User: The target is the dimerisation/phosphoacceptor domain-containing histidine kinase protein from Pedobacter: MDRIEDRLLSMISHQVRRYLGNIKGIFIVIDASEPEEAAFAEMKGVLRESIECLEESIRRMEKELKDKIGAKN

The starting nanobody, numbered sequentially along its chain, is: QVQLVESGGGLVQAGGSLRLSCAASESLDSFDLIGWFRQAPGPEREFVATIFLLFSFLYYRNSVKGRFTISRDNAKNTVYLQMNNMKPEDTAVYYCAALHDEEDPNHDGGNYWGQGTQVTVSS

Here is the predicted structure of the unmutated complex.
Amino acid sequence: MDRIEDRLLSMISHQVRRYLGNIKGIFIVIDASEPEEAAFAEMKGVLRESIECLEESIRRMEKELKDKIGAKN
Amino acid sequence: QVQLVESGGGLVQAGGSLRLSCAASESLDSFDLIGWFRQAPGPEREFVATIFLLFSFLYYRNSVKGRFTISRDNAKNTVYLQMNNMKPEDTAVYYCAALHDEEDPNHDGGNYWGQGTQVTVSS
């Protein structure tokens, strides 16, 4: 935990894991619902938001890592 | 190991109320999802109500909307299901379930289940 890269990767992994976990949970509930189509329709918005947040987190992580690597050059 | 302990089940008359509790062995903020499923006589558990903790999003089975309320007390690591205006078709074993984002190889995909508590609604 002394290196900045290790700290950043740990923080980044926990953000990605939270959004991914939420997506997995939504599908667990859909799979246990009847009818599944109605559950999907009601949760579609929060599912989309989770995916968008995950995508943004990945973009931010990539930019930070590229900036750190460039600064060391 | 995450442990979930349900309590509060019992016998109630139709139209009555019960409150179920699910005490978790760790902070509720460590879960992605926690909620309630039930199993009547028959092969499949069905979803009842859940909290998705990242967005504090609550979701209910249609047949219980307006009658059941899920809530939490983070200080006690406990999730509640308040069941009002109960009907005979609510009779089931109620299970607390949680999804935990962890890498423990002893858990099947990170899903944890309590032992269940019997709820019986008499007409």

Where does it sit?

Reply: On a helical target surface that includes R18, G21, G25, V29, M43 and V46. Every structure here, and every gain, loss or tie, is computed rather than measured. Substitutions are always the nanobody's.

User: What do D32L and Y59F do? In CDR1, D32 touches target G21; in CDR2, Y59 contacts target V29, A39, E42 and M43, hydrogen-bonding to E42.

Reply: They are predicted to be neutral. L32 adds target R18, while F59 keeps its packing but lacks the hydroxyl for that bond. Gains and losses may cancel.

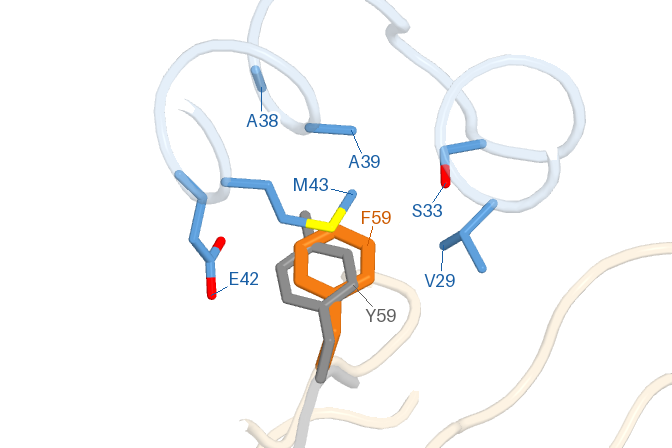
Y59F near target V29, E42 and M43, with the old side chain gray, the new orange and target residues blue. Each close-up shows one of several predicted models, with close polar atoms joined by dashes; the text goes by what most predictions agree on, which may be fewer bonds.

User: And D32N with D101M? D101, in CDR3, only grazes target R17 and R18.

Reply: Predicted binding is about unchanged. N32 hydrogen-bonds to target R18's backbone and M101 rests against R18, but the loss of Y59's hydrogen bond may offset this.

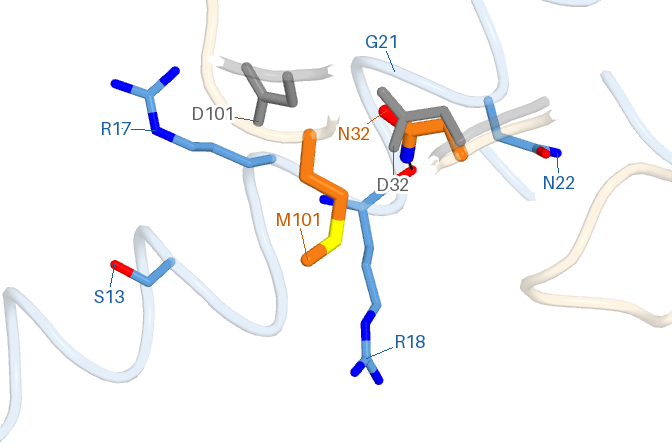
D32N and D101M near target R17, R18 and G21.

User: How about T50Y and E103W? T50 in CDR2 brushes target V29; E103 in CDR3 has no stable partner.

Reply: This mutant comes out behind in the prediction. The rings reach target V29 and L20, but framework F47 loses its backbone bond to target A32, so the bulk may disturb the fit.

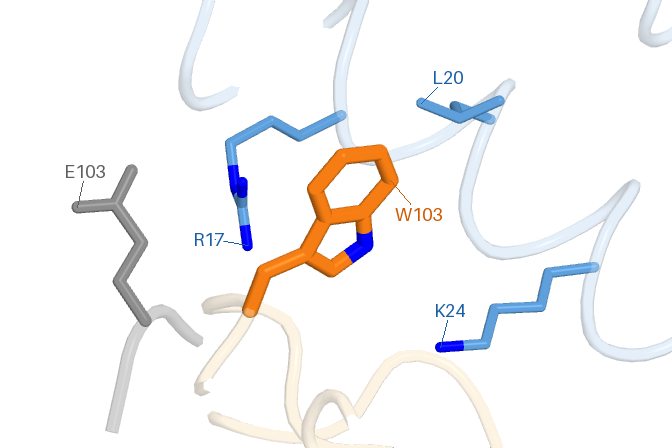
E103W near target R17, L20 and K24.

User: What if those aspartates, beside target G21 and R18, change by D32G and D101K?

Reply: That is predicted to diminish binding. G32 gives up the G21 contact, and K101 puts positive charge beside target R18, probably causing repulsion.

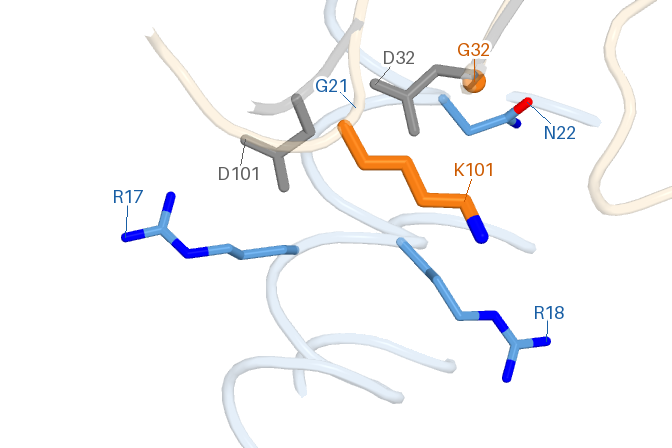
D101K and D32G near target R18 and G21.

User: Consider L33S, F52L and N111L. L33 (CDR1) touches target G25, F52 (CDR2) covers G25, I26, V29 and M43, and N111 (CDR3) grazes I28.

Reply: The prediction is a tie. S33 hardly reaches G25 and L111 finds no partner, but L52 contacts target N22, I26 and V46, perhaps preserving enough hydrophobic packing.

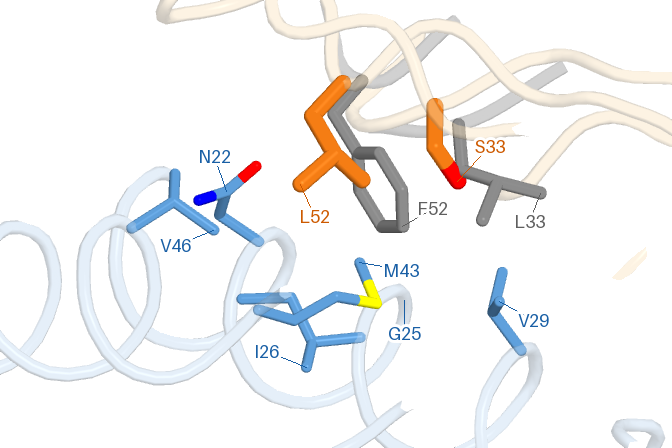
F52L and L33S near target G25, I26 and V46.

User: And F52L with D32E and E103S, changing the residues over target I26 and G21 and the unpartnered glutamate?

Reply: Together they are predicted to be deleterious. E32 still touches G21, L52 keeps only I26 and M43, and S103 contacts nothing steadily. Thinner packing and Y59's lost hydrogen bond may contribute.

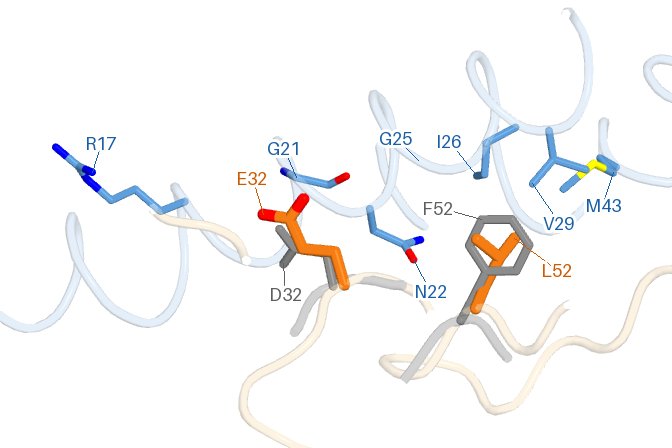
F52L and D32E near target G21, I26 and M43.

User: What about D32N, F52L and D101M, at the positions facing target G21, I26 and R18?

Reply: They come out level in the prediction. N32 and M101 again engage R18, and L52 touches target I26, M43 and V46. The pair also ties without F52L, so leucine seems tolerable here.

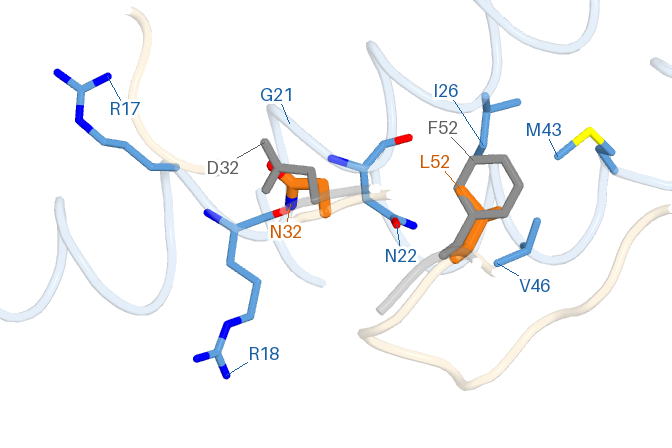
F52L and D32N near target R18, I26 and V46.

User: Take F52Y, F55V and D101T. F52 covers target I26, D101 skirts R18, and CDR2's F55 spans Y19, N22, V46, E49 and S50.

Reply: These are predicted to diminish binding sharply. No reliable pose emerges, so contacts cannot explain it, though valine plausibly cannot fill F55's broad site.

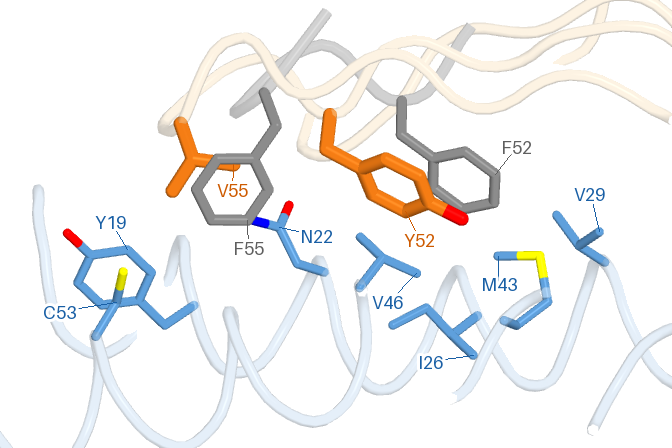
F52Y and F55V with target Y19, I26 and V46.

User: Suppose F52Y and F55V, at those same two sites, accompany N111F, near target I28?

Reply: The mutant falls behind in the prediction. The pose shifts: Y52 lies on target G21 and G25, V55 disengages, and F111 meets I28 and A32. The original CDR2 rings may help fix the orientation.

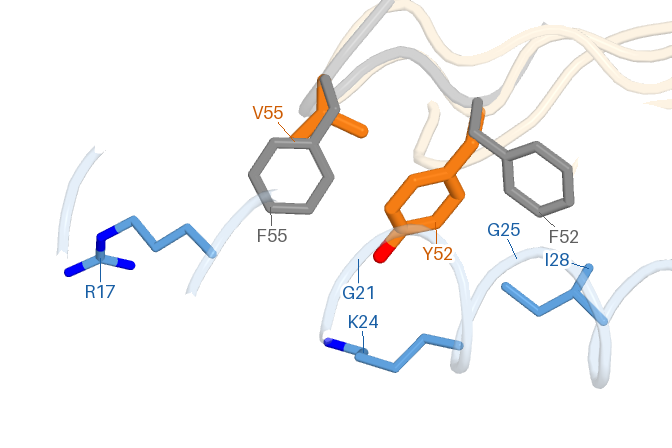
F52Y and F55V near target G21 and G25, with the old binder laid onto the new pose.

User: What of D32I and F57Y? D32 touches target G21, and F57 in CDR2 lies on M43 and V46.

Reply: They are predicted to boost binding, and this mutant becomes the current lead. I32 spreads over target R18, G21 and N22, while Y57 keeps its packing and hydrogen-bonds to E42's backbone. Either could outweigh the loss of Y59's bond and of CDR3 L99's contacts.

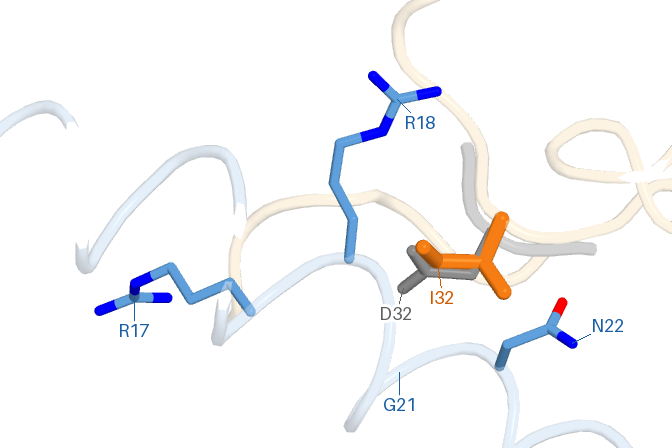
D32I near target R18, G21 and N22.

User: On that background, how do L33K and F55Y fare? L33 touches target G25; F55 spans Y19 through to S50.

Reply: They trail the current lead in the prediction. K33 adds target I28 and V29, but Y55 retains only V46 and E49. Its hydroxyl may not fit the site.

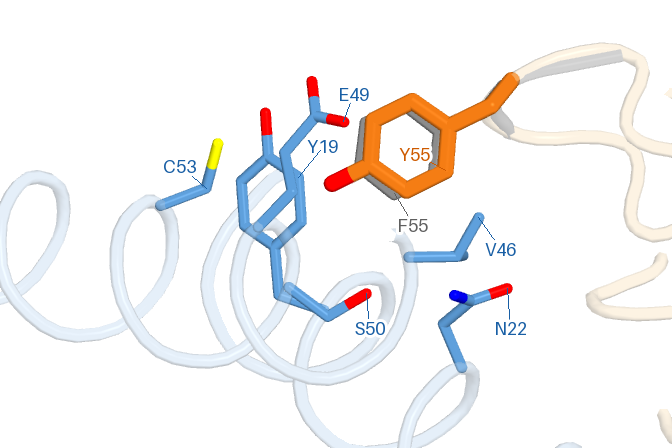
F55Y near target Y19, V46 and E49.

User: And Y57R, Y59L and D101A? Both tyrosines contact target E42 and M43, while D101 skims R17 and R18.

Reply: The set is predicted to be deleterious. R57 forms a salt bridge with target E49 but leaves E42 and M43, L59 keeps only M43, and A101 remains peripheral. The bridge probably cannot replace two rings' packing.

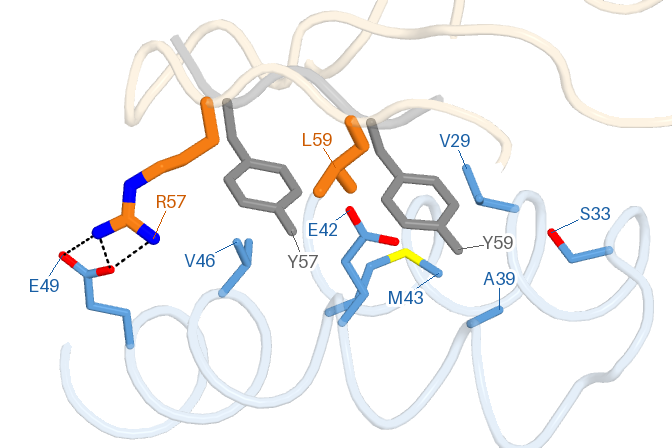
Y59L and Y57R near target E42, M43 and E49.

User: What about Y57L, at target E42, M43 and V46, with D101E beside R18?

Reply: This comes out behind in the prediction. E101 gains a salt bridge to R18, but L57 holds only V46, again suggesting that position 57 benefits from a ring.

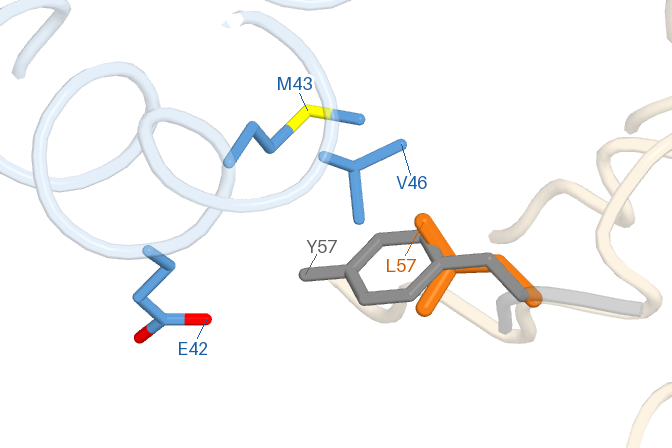
Y57L near target E42, M43 and V46.

User: How do T50R, L54I and F55N do? These CDR2 residues respectively graze target V29, contact R18 and Y19, and span Y19, N22 and V46.

Reply: They finish far behind in the prediction, without a dependable pose. Losing F55's hydrophobic ring is a plausible cause, but nothing isolates it.

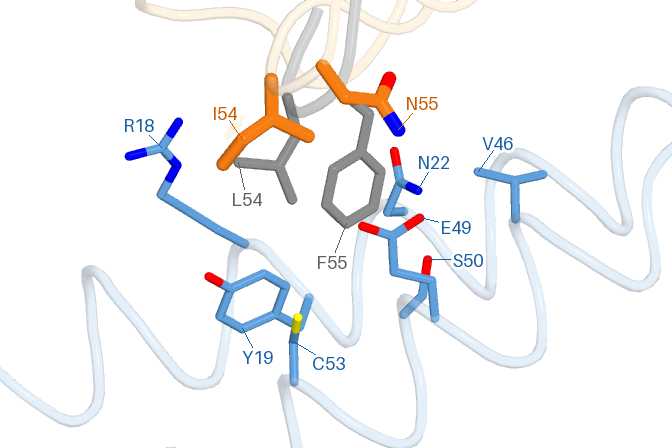
F55N and L54I near target R18, Y19 and V46, with the variant laid onto the earlier design's pose.

User: And F52V with N111R? F52 covers target G25, I26, V29 and M43; N111 brushes I28.

Reply: The pair is predicted to diminish binding. R111 reaches I28, but V52 merely grazes target N22, and neighbouring L54 and F55 lose contacts. Valine is probably too short.

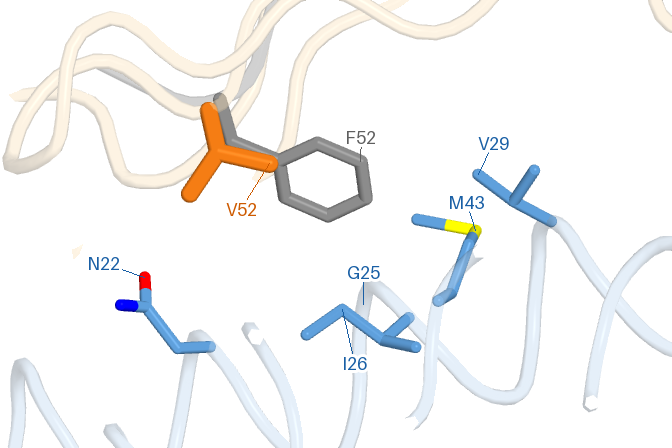
F52V near target N22, I26 and V29.

User: What about L53I in CDR2, with E102K and P105E in CDR3? None of the old residues has a steady contact.

Reply: They are predicted to be beneficial, and all three join the current lead. I53 grazes target R18, K102 grazes S13 and E105 stays unpartnered, which explains little. The binder's S30 and F31 gain backbone hydrogen bonds to R18, suggesting an indirect effect on loop shape.

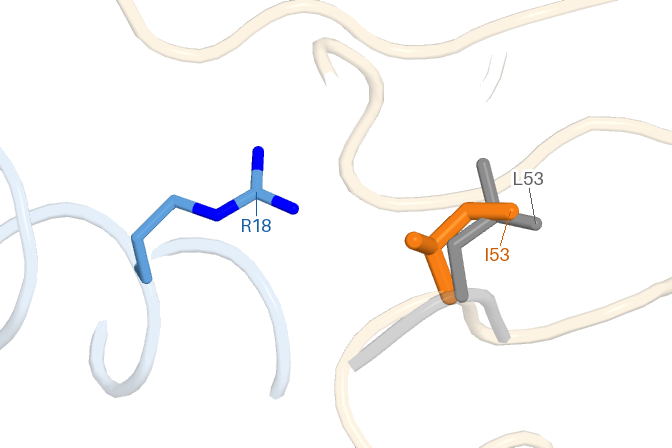
L53I near target R18.

User: And L33F with N111L? L33 rests on target G25, and N111 skims I28.

Reply: This mutant comes out ahead in the prediction and becomes the current lead. F33 covers G25 and I28, while L111 still only skims I28. The binder's G109 gains a backbone bond to target K24, though Y57 loses its own hydrogen bond. A flat ring plausibly suits the space over a glycine, but the substitutions are not separated.

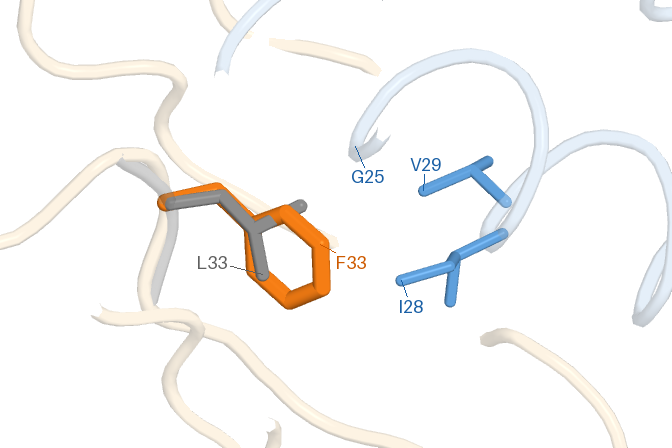
L33F near target G25, I28 and V29.

User: Which design is best overall?

Reply: That one, carrying D32I, L33F, L53I, F57Y, E102K, P105E and N111L. It is predicted to bind far better than the start, with a confidently modelled interface: QVQLVESGGGLVQAGGSLRLSCAASESLDSFIFIGWFRQAPGPEREFVATIFILFSYLYYRNSVKGRFTISRDNAKNTVYLQMNNMKPEDTAVYYCAALHDKEDENHDGGLYWGQGTQVTVSS

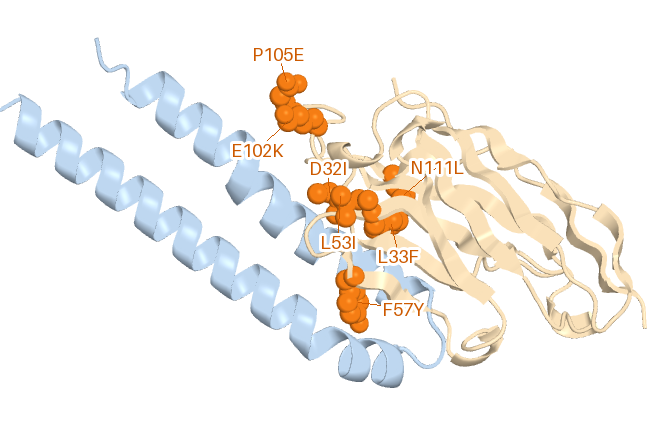
The final complex, target pale blue and binder pale orange, with side chains that differ from the start as orange spheres.

User: So what does this target want?

Reply: The predictions favor hydrophobic coverage of its helices. In CDR2, that means F55 across target Y19, N22 and V46, F52 (or sometimes leucine) over I26, L54 by Y19, and aromatic rings at 57 and 59 over M43. In CDR1, they favor I32 and F33 over target G21 and G25, which have no side chains and leave room for the binder's.

Around this core, framework F37 and F47 meet target A32, K65 pairs with target E42, and the binder's backbone hydrogen-bonds to target R18 and K24.

They disfavor replacing F55, valine or tyrosine at 52, bulky residues at 50, lysine at 101 beside target R18, and trading aromatic packing for a salt bridge. Every mutant combines substitutions, so these single-position preferences remain inferences.